# Designing a minibinder for BH0655

The target is the putative HTH-type transcriptional regulator BH0655, from Bacteroidota.

Target sequence: MKETYCTAHLRSISDTLELIGGKWKLLIMTLLFSESPMRFSEIQRALGTITPRMLSKELKELELNELIERRVYPTMPVSVDYRLTDYGRSLDSVMVALGDWGKQHRKRIMHPAKEEAVPA

Starting binder sequence: SREERKEIEALLVLAEAWIEVRGVIREIREEGRTGEEALREILSRISEIFDTALSEIEEILNS

Predicted starting complex, target first:
Amino acid sequence: MKETYCTAHLRSISDTLELIGGKWKLLIMTLLFSESPMRFSEIQRALGTITPRMLSKELKELELNELIERRVYPTMPVSVDYRLTDYGRSLDSVMVALGDWGKQHRKRIMHPAKEEAVPA
Amino acid sequence: SREERKEIEALLVLAEAWIEVRGVIREIREEGRTGEEALREILSRISEIFDTALSEIEEILNS
């Protein structure tokens, strides 16, 4: 039993909201889940309205948090692409599980189950 | 605490939106659509989902 479990857990919740609580970060991760790897220009074209400055900022933040990796290839000229890390892909499973639970919880609150429906 | 309750609620809103987004992606992929057109449609539909969710999250966190 590790003494740091609560600290890591709390950091994960708060960091998740700060990290992926932005539209561009969510869209970028979704793109890379579907179409990995992608070049900077391909991501920008897909997102449509994002500026290059904003895209660069968002990609840097995702990279610093190890959710994506920037890959550099020794081509002429040098080529670069982006892809989800294994860590970034694992976040997908967590979000799906949490969302499934949240949908069921919301149904319980909005439509309380009737006790009369239980067969004797 | 009140702040923890808001953060958990916001995270649940985000997670539910994520589920909807995955549904959109799955639907388009099951139809066999790929390439730039499919990606553009995916982004249009999920952008609306995320806009709604993030607006709700902002309301929760600022309430």
């Amino acid at each position: 039993m590790k003494e740091t479990y609560c600290t890591a857990h709390l950091r994960s919740i708060s960091d998740t909201l700060e990290l992926i609580g932005g539209k561009w970060k969510l869209l970028i991760m979704t793109l890379l889940f579907s179409e990995s790897p992608m070049r900077f220009s391909e991501i920008q074209r897909a997102l449509g309205t994002i500026t290059p400055r904003m895209l660069s900022k968002e990609l840097k933040e995702l990279e610093l948090n190890e959710l994506i990796e920037r890959r550099v290839y020794p081509t002429m000229p040098v080529s670069v692409d982006y892809r989800l890390t294994d860590y970034g892909r694992s976040l997908d499973s967590v979000m799906v599980a949490l969302g499934d639970w949240g949908k069921q919880h919301r149904k319980r609150i909005m439509h309380p189950a009737k006790e009369e429906a239980v067969p004797a | 605490s009140r702040e923890e309750r808001k953060e958990i609620e916001a995270l649940l809103v985000l997670a539910e939106a994520w589920i909807e987004v995955r549904g959109v992606i799955r639907e388009i992929r099951e139809e066999g659509r790929t390439g730039e057109e499919a990606l553009r449609e995916i982004l249009s539909r999920i952008s609306e989902i995320f806009d709604t969710a993030l607006s709700e999250i902002e309301e929760i966190l600022n309430s």

The structures and binding effects described here, however plausible, are computed rather than measured.

## Around target Thr30 and Ile13

For binding to the target, is the Phe50Tyr variant an upgrade or a downgrade?

Prediction: A large upgrade. The starting binder has no reliable placement on the target. Tyr50, on binder helix 2, rests against target Leu26 and Leu27 and hydrogen-bonds to Thr30, so the added hydroxyl may help locate the ring. This variant becomes the reference, the design to build on and compare against.

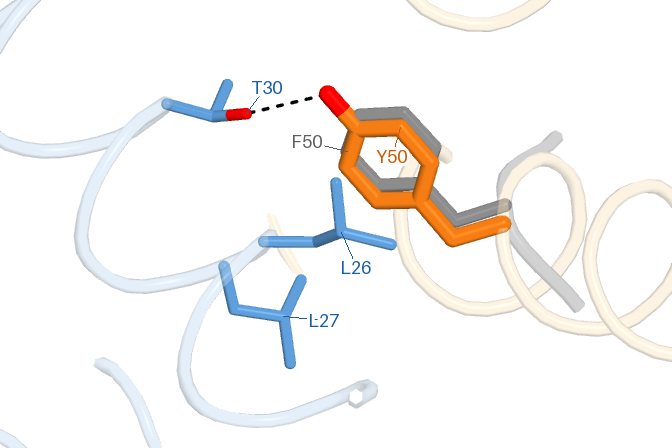
Phe50Tyr beside target Leu26, Leu27 and Thr30, with the old side chain gray, the new one orange and target residues blue. The close-ups each come from a single predicted structure, whose polar contacts are dashed; the text follows the consensus of the predictions, so the two can differ.

Is the variant combining Glu7Ala, Ile25Arg and Thr34Ser an improvement over the reference?

Prediction: Yes, a large improvement. On binder helix 1, Ile25 only grazes the target, whereas Arg25 lies against target Thr30 and Phe33, makes a backbone hydrogen bond with Ser34 and forms a salt bridge with Asp92. Binder Ala7 keeps target Ile13 but gives up Ser14 and Leu17. Binder loop position 34 makes no lasting contact either way.

The salt bridge plausibly helps, though this variant cannot separate the mutations. The gain comes despite binder Tyr50 losing target Leu27 and Thr30. All three mutations carry forward.

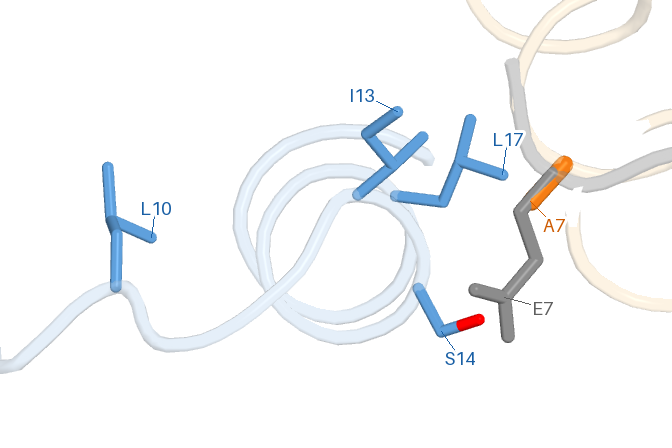
Glu7Ala beside target Leu10, Ile13, Ser14 and Leu17.

Does Leu43Val make the binder–target association less stable?

Prediction: Yes, less stable. On binder helix 2, Leu43 touches target Leu31 and Ala46; valine trades Ala46 for Leu47. Binder Arg25 and Ile28 also lose target Ser34. The shorter, branched side chain may seat the helix less well, and the reference keeps leucine.

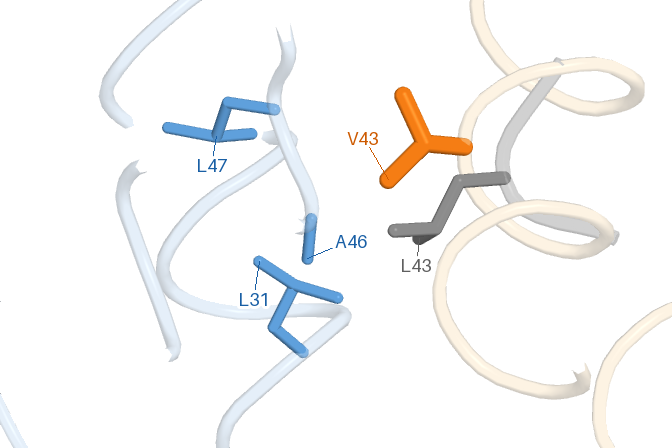
Leu43Val beside target Leu31, Ala46 and Leu47.

Is Ala7Glu a good idea or a bad idea for binding?

Prediction: A bad idea; binding drops. Both side chains touch target Ile13, so the contacts do not explain the difference, although a charge may be unwelcome beside this nonpolar residue. This reversal suggests that Ala7, which stays, contributes to the earlier combined gain.

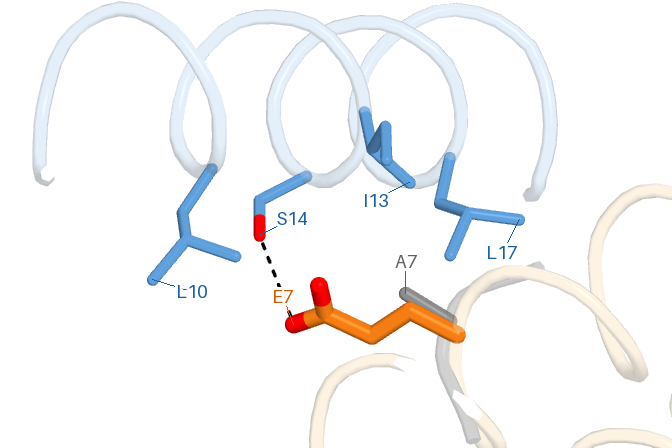
Ala7Glu beside target Leu10, Ile13, Ser14 and Leu17.

## Along the target helix bearing Met95

Do Ala7Arg, Ala15His and Arg33Gly together damage binding?

Prediction: They do; binding suffers greatly. No dependable bound arrangement emerges. In the reference, binder Ala7 meets target Ile13, binder Ala15 sits against target Met95 and Leu98, and binder loop residue Arg33 has no steady partner. Larger residues may crowd the alanine sites, but no single mutation can be blamed. None is kept.

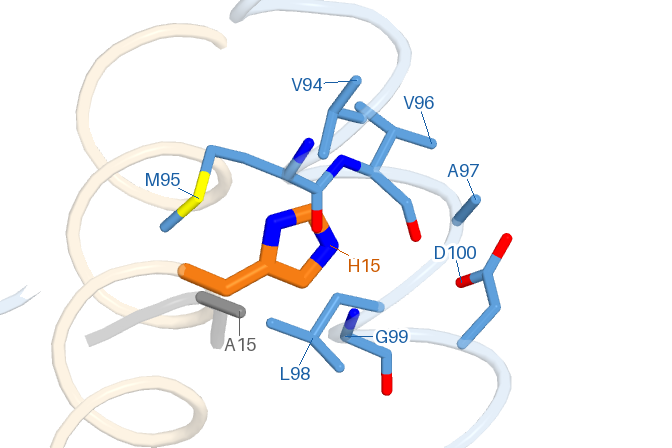
Ala15His, overlaid on the reference's pose, beside target residues Val94 to Asp100.

Is the Trp18Lys variant an upgrade or a downgrade for binding?

Prediction: A large downgrade. Trp18, on binder helix 1, contacts target Leu26, Met29, Phe33, Leu91, Asp92 and Met95, and hydrogen-bonds to Asp92. With lysine, the binder cannot be placed reliably. A flexible, charged chain probably cannot replace the broad ring in this mostly hydrophobic pocket, so tryptophan stays.

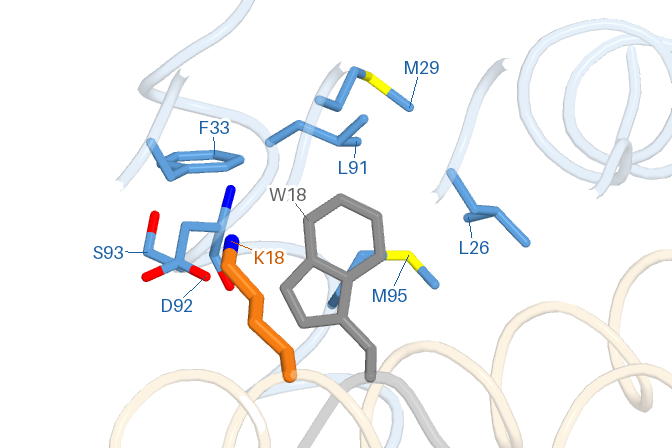
Trp18Lys, overlaid on the reference's pose, beside target Leu26, Phe33, Asp92 and Met95.

Does the variant with Leu12Phe, Arg33Ser and Ser47Gln improve on the reference?

Prediction: No, it is a large step backward. Its position on the target is uncertain. In the reference, binder Leu12 fits against target Leu98, Trp101 and Gly102, while binder Ser47 hydrogen-bonds to target Lys23 and touches Leu27. Extra bulk at either site seems a likelier cause than the loop change at Arg33. All three mutations are dropped.

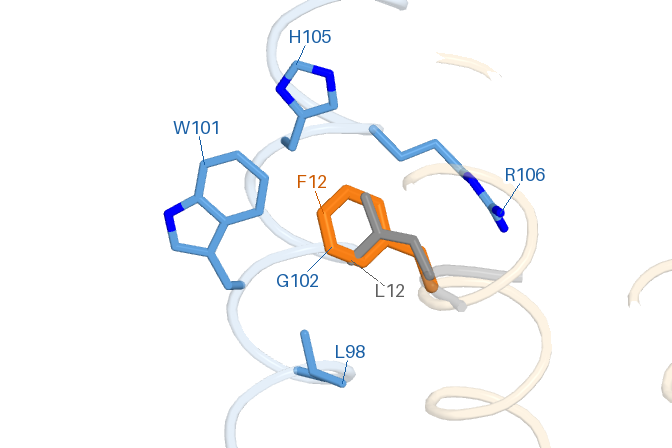
Leu12Phe beside target Leu98, Trp101 and Gly102.

## Around target Lys23 and Leu27

Does Leu54Lys make the association less stable?

Prediction: Yes, much less stable. Leu54, on binder helix 2, covers target Gly21, Lys23 and Leu26, whereas lysine only brushes Gly21. The salt bridge from binder Glu36 to target Arg45 also disappears. Lost hydrophobic packing is a likely cause, and the reference stands.

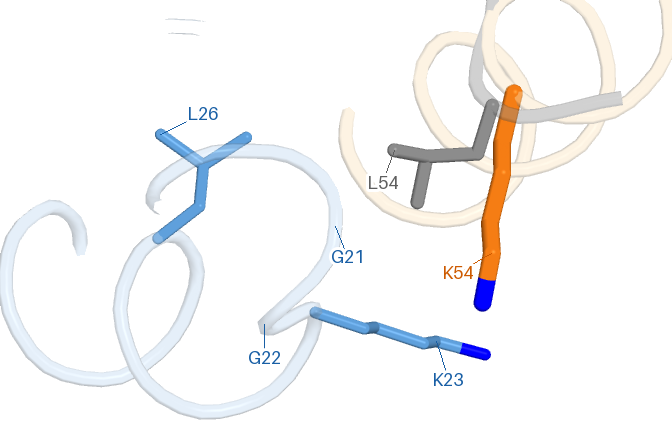
Leu54Lys beside target Gly21, Gly22, Lys23 and Leu26.

Is combining Ala10Leu, Arg22Pro and Leu43Ile a good idea or a bad one?

Prediction: A bad one; binding drops sharply. Binder position 10 loses target Leu17, and position 22 loses target Val96 and its salt bridge with Asp92. Proline may also distort helix 1. Binder Ile43 keeps target Leu31 and exchanges Ala46 for Leu27, Thr30 and Leu47, but its own effect is unknown. None carries forward.

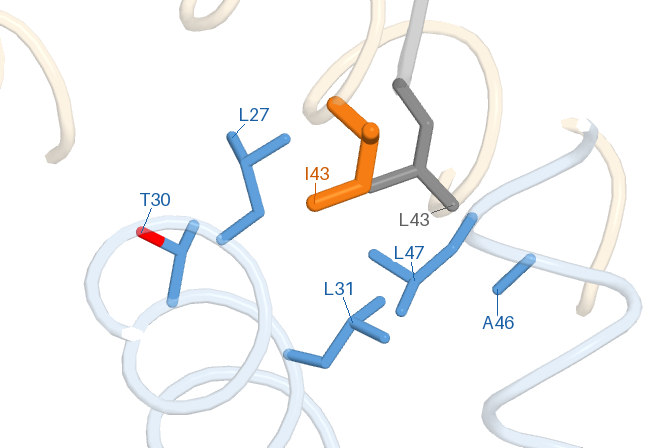
Leu43Ile beside target Leu27, Thr30, Leu31, Ala46 and Leu47.

Does Ser47Tyr damage binding to the target?

Prediction: It does, severely. Tyrosine on binder helix 2 still touches target Lys23 and Leu27 but lacks serine's hydrogen bond to Lys23. Binder Arg40 also loses its hydrogen bond to the backbone of target Arg45. The site seems to suit a small polar residue, and serine stays.

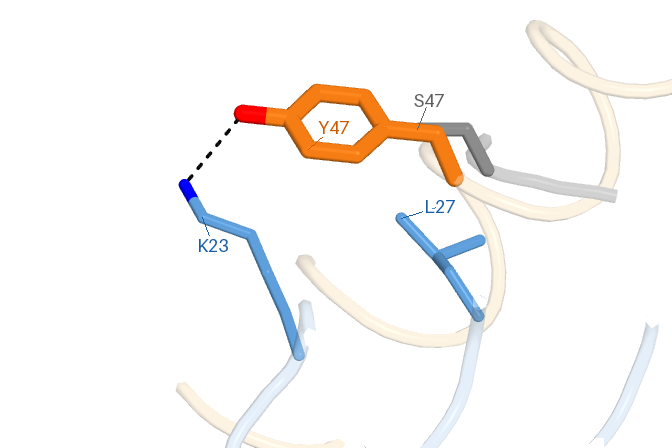
Ser47Tyr beside target Lys23 and Leu27.

For binding, is the Leu54Glu variant an upgrade or a downgrade?

Prediction: A large downgrade. Glutamate gives up leucine's contacts with target Gly21 and Leu26 and scarcely reaches Lys23. Since both charges fare poorly here, the site probably needs nonpolar packing more than a charged partner for that lysine. Binder Leu54 remains.

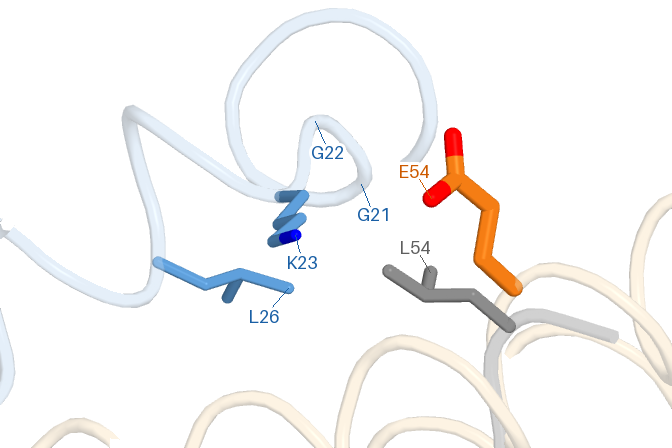
Leu54Glu beside target Gly21, Gly22, Lys23 and Leu26.

## The contact face of binder helix 1

Is the variant with Leu11Phe, Leu14Trp and Trp18Tyr an improvement over the reference?

Prediction: No, it is far worse. No convincing complex emerges. In the reference, binder Leu11 meets target Ile13, Leu17 and Leu98, and binder Leu14 meets target Ile20, Leu26 and Met95. Enlarging both while shrinking Trp18 may spoil the shape of this face. The set is discarded.

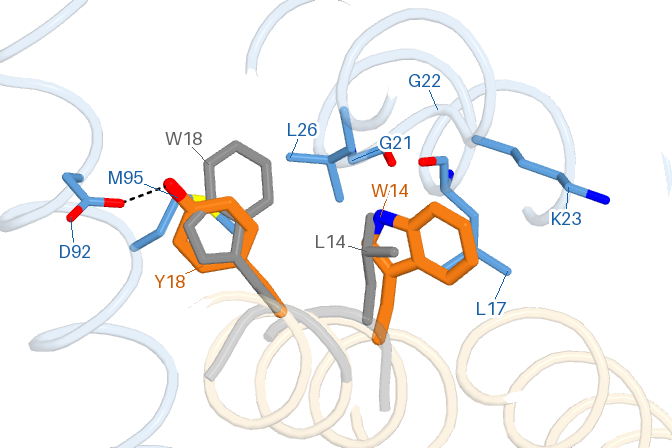
Trp18Tyr and Leu14Trp beside target Leu17, Leu26, Asp92 and Met95.

Does Trp18Tyr alone make the association less stable?

Prediction: Yes, much less stable. Tyrosine keeps the hydrogen bond to target Asp92 and touches Met95 and Val96, but loses Leu26, Met29, Phe33 and Leu91. Together with the lysine result, this suggests that filling the pocket matters and the hydrogen bond is not enough. Tryptophan stays.

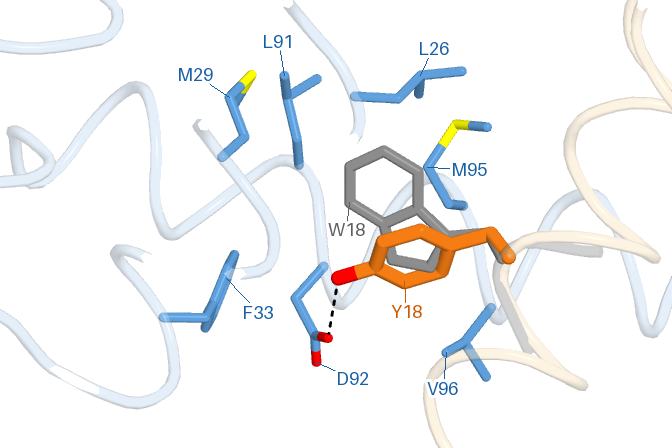
Trp18Tyr beside target Leu26, Met29, Phe33, Leu91 and Asp92.

What about Ala10Val: good idea or bad idea for binding?

Prediction: A bad idea; binding falls steeply. Both residues touch target Leu17, so the local contacts leave this unexplained. Valine favors helices less than alanine and may shift the binder, whose Leu54 loses target Gly21. The reference keeps alanine.

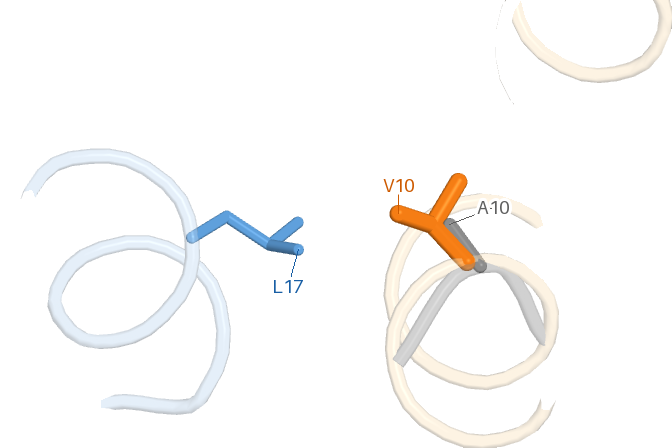
Ala10Val beside target Leu17.

## Binder helix 2 and its neighbors

Does Ile46Ala damage binding to the target?

Prediction: It doesn't; binding improves. Binder Ile46 presses against target Leu27 and Thr30, which alanine only skims. Meanwhile, binder Val21 gains target Thr30, and binder Leu39 trades target Ala46 for Leu31 and Glu35, although contacts with target Ser34 are lost. Less bulk may let the helices settle better, but similar shifts accompany Leu43Val, so they are not a full explanation. This variant becomes the reference.

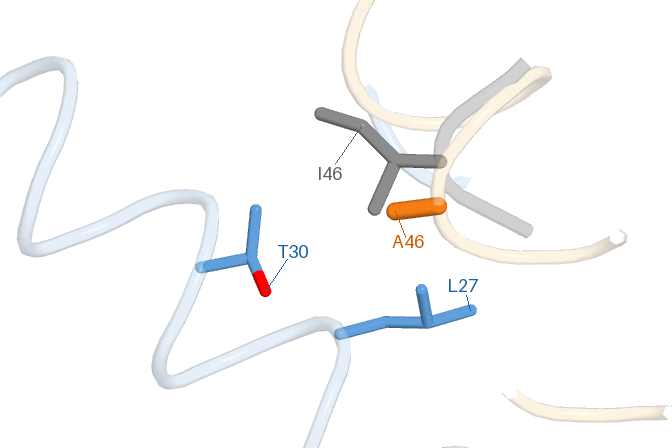
Ile46Ala beside target Leu27 and Thr30.

Is the variant with Leu11Tyr, Ile42Gln and Leu54Ser an upgrade or a downgrade?

Prediction: A large downgrade. The binder no longer has a well-defined placement. In the reference, binder Leu11 contacts target Ile13 and Leu17, binder Ile42 grazes target Thr30 and Ser34, and binder Leu54 covers target Gly21, Lys23 and Leu26. Making all three more polar probably weakens hydrophobic packing, though their shares are unknown. None is kept.

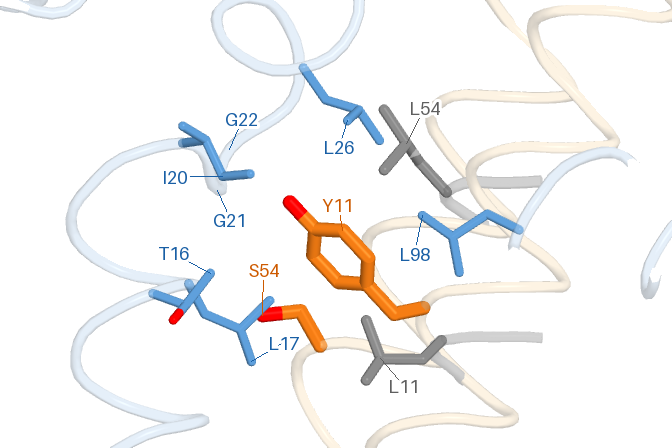
Leu11Tyr and Leu54Ser beside target Leu17, Ile20, Gly21 and Leu26.

## The whole interface

The best design carries Glu7Ala, Ile25Arg, Thr34Ser, Ile46Ala and Phe50Tyr. It has a confidently modelled interface and is predicted to bind far better than the start.

Final binder sequence: SREERKAIEALLVLAEAWIEVRGVRREIREEGRSGEEALREILSRASEIYDTALSEIEEILNS

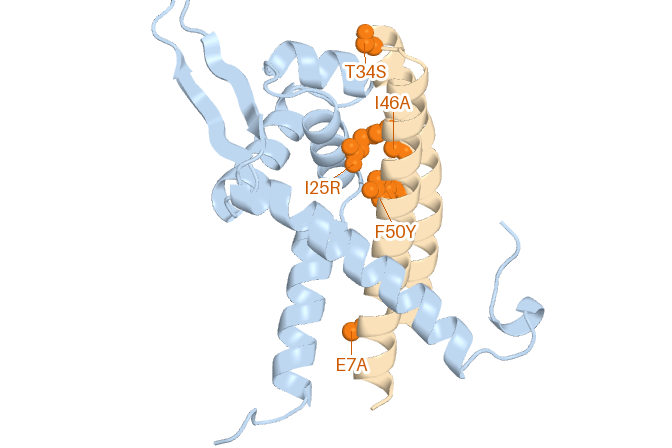
The final complex, with the target pale blue, the binder pale orange and side chains that differ from the start as orange spheres.

The predictions favor a closely fitted hydrophobic center: a large aromatic Trp18 in the pocket around target Phe33 and Met95, and a nonpolar Leu54 against target Gly21 and Leu26. Binder Leu11, Leu12 and Leu14 extend this surface, though they are changed only in combinations. Tyrosine is preferred to phenylalanine at binder position 50, and leucine to valine at 43.

Around that center, the favored design pairs binder Arg22 and Arg25 with target Asp92, and binder Glu16, Glu36 and Asp51 with target Arg106, Arg45 and Lys23, respectively. Small residues are favored too: alanine at binder positions 7, 10 and 46, and a hydrogen-bonding serine at 47. The predictions argue against shrinking Trp18, placing a charge at 54 or glutamate at 7, and adding bulk at 10 or 47.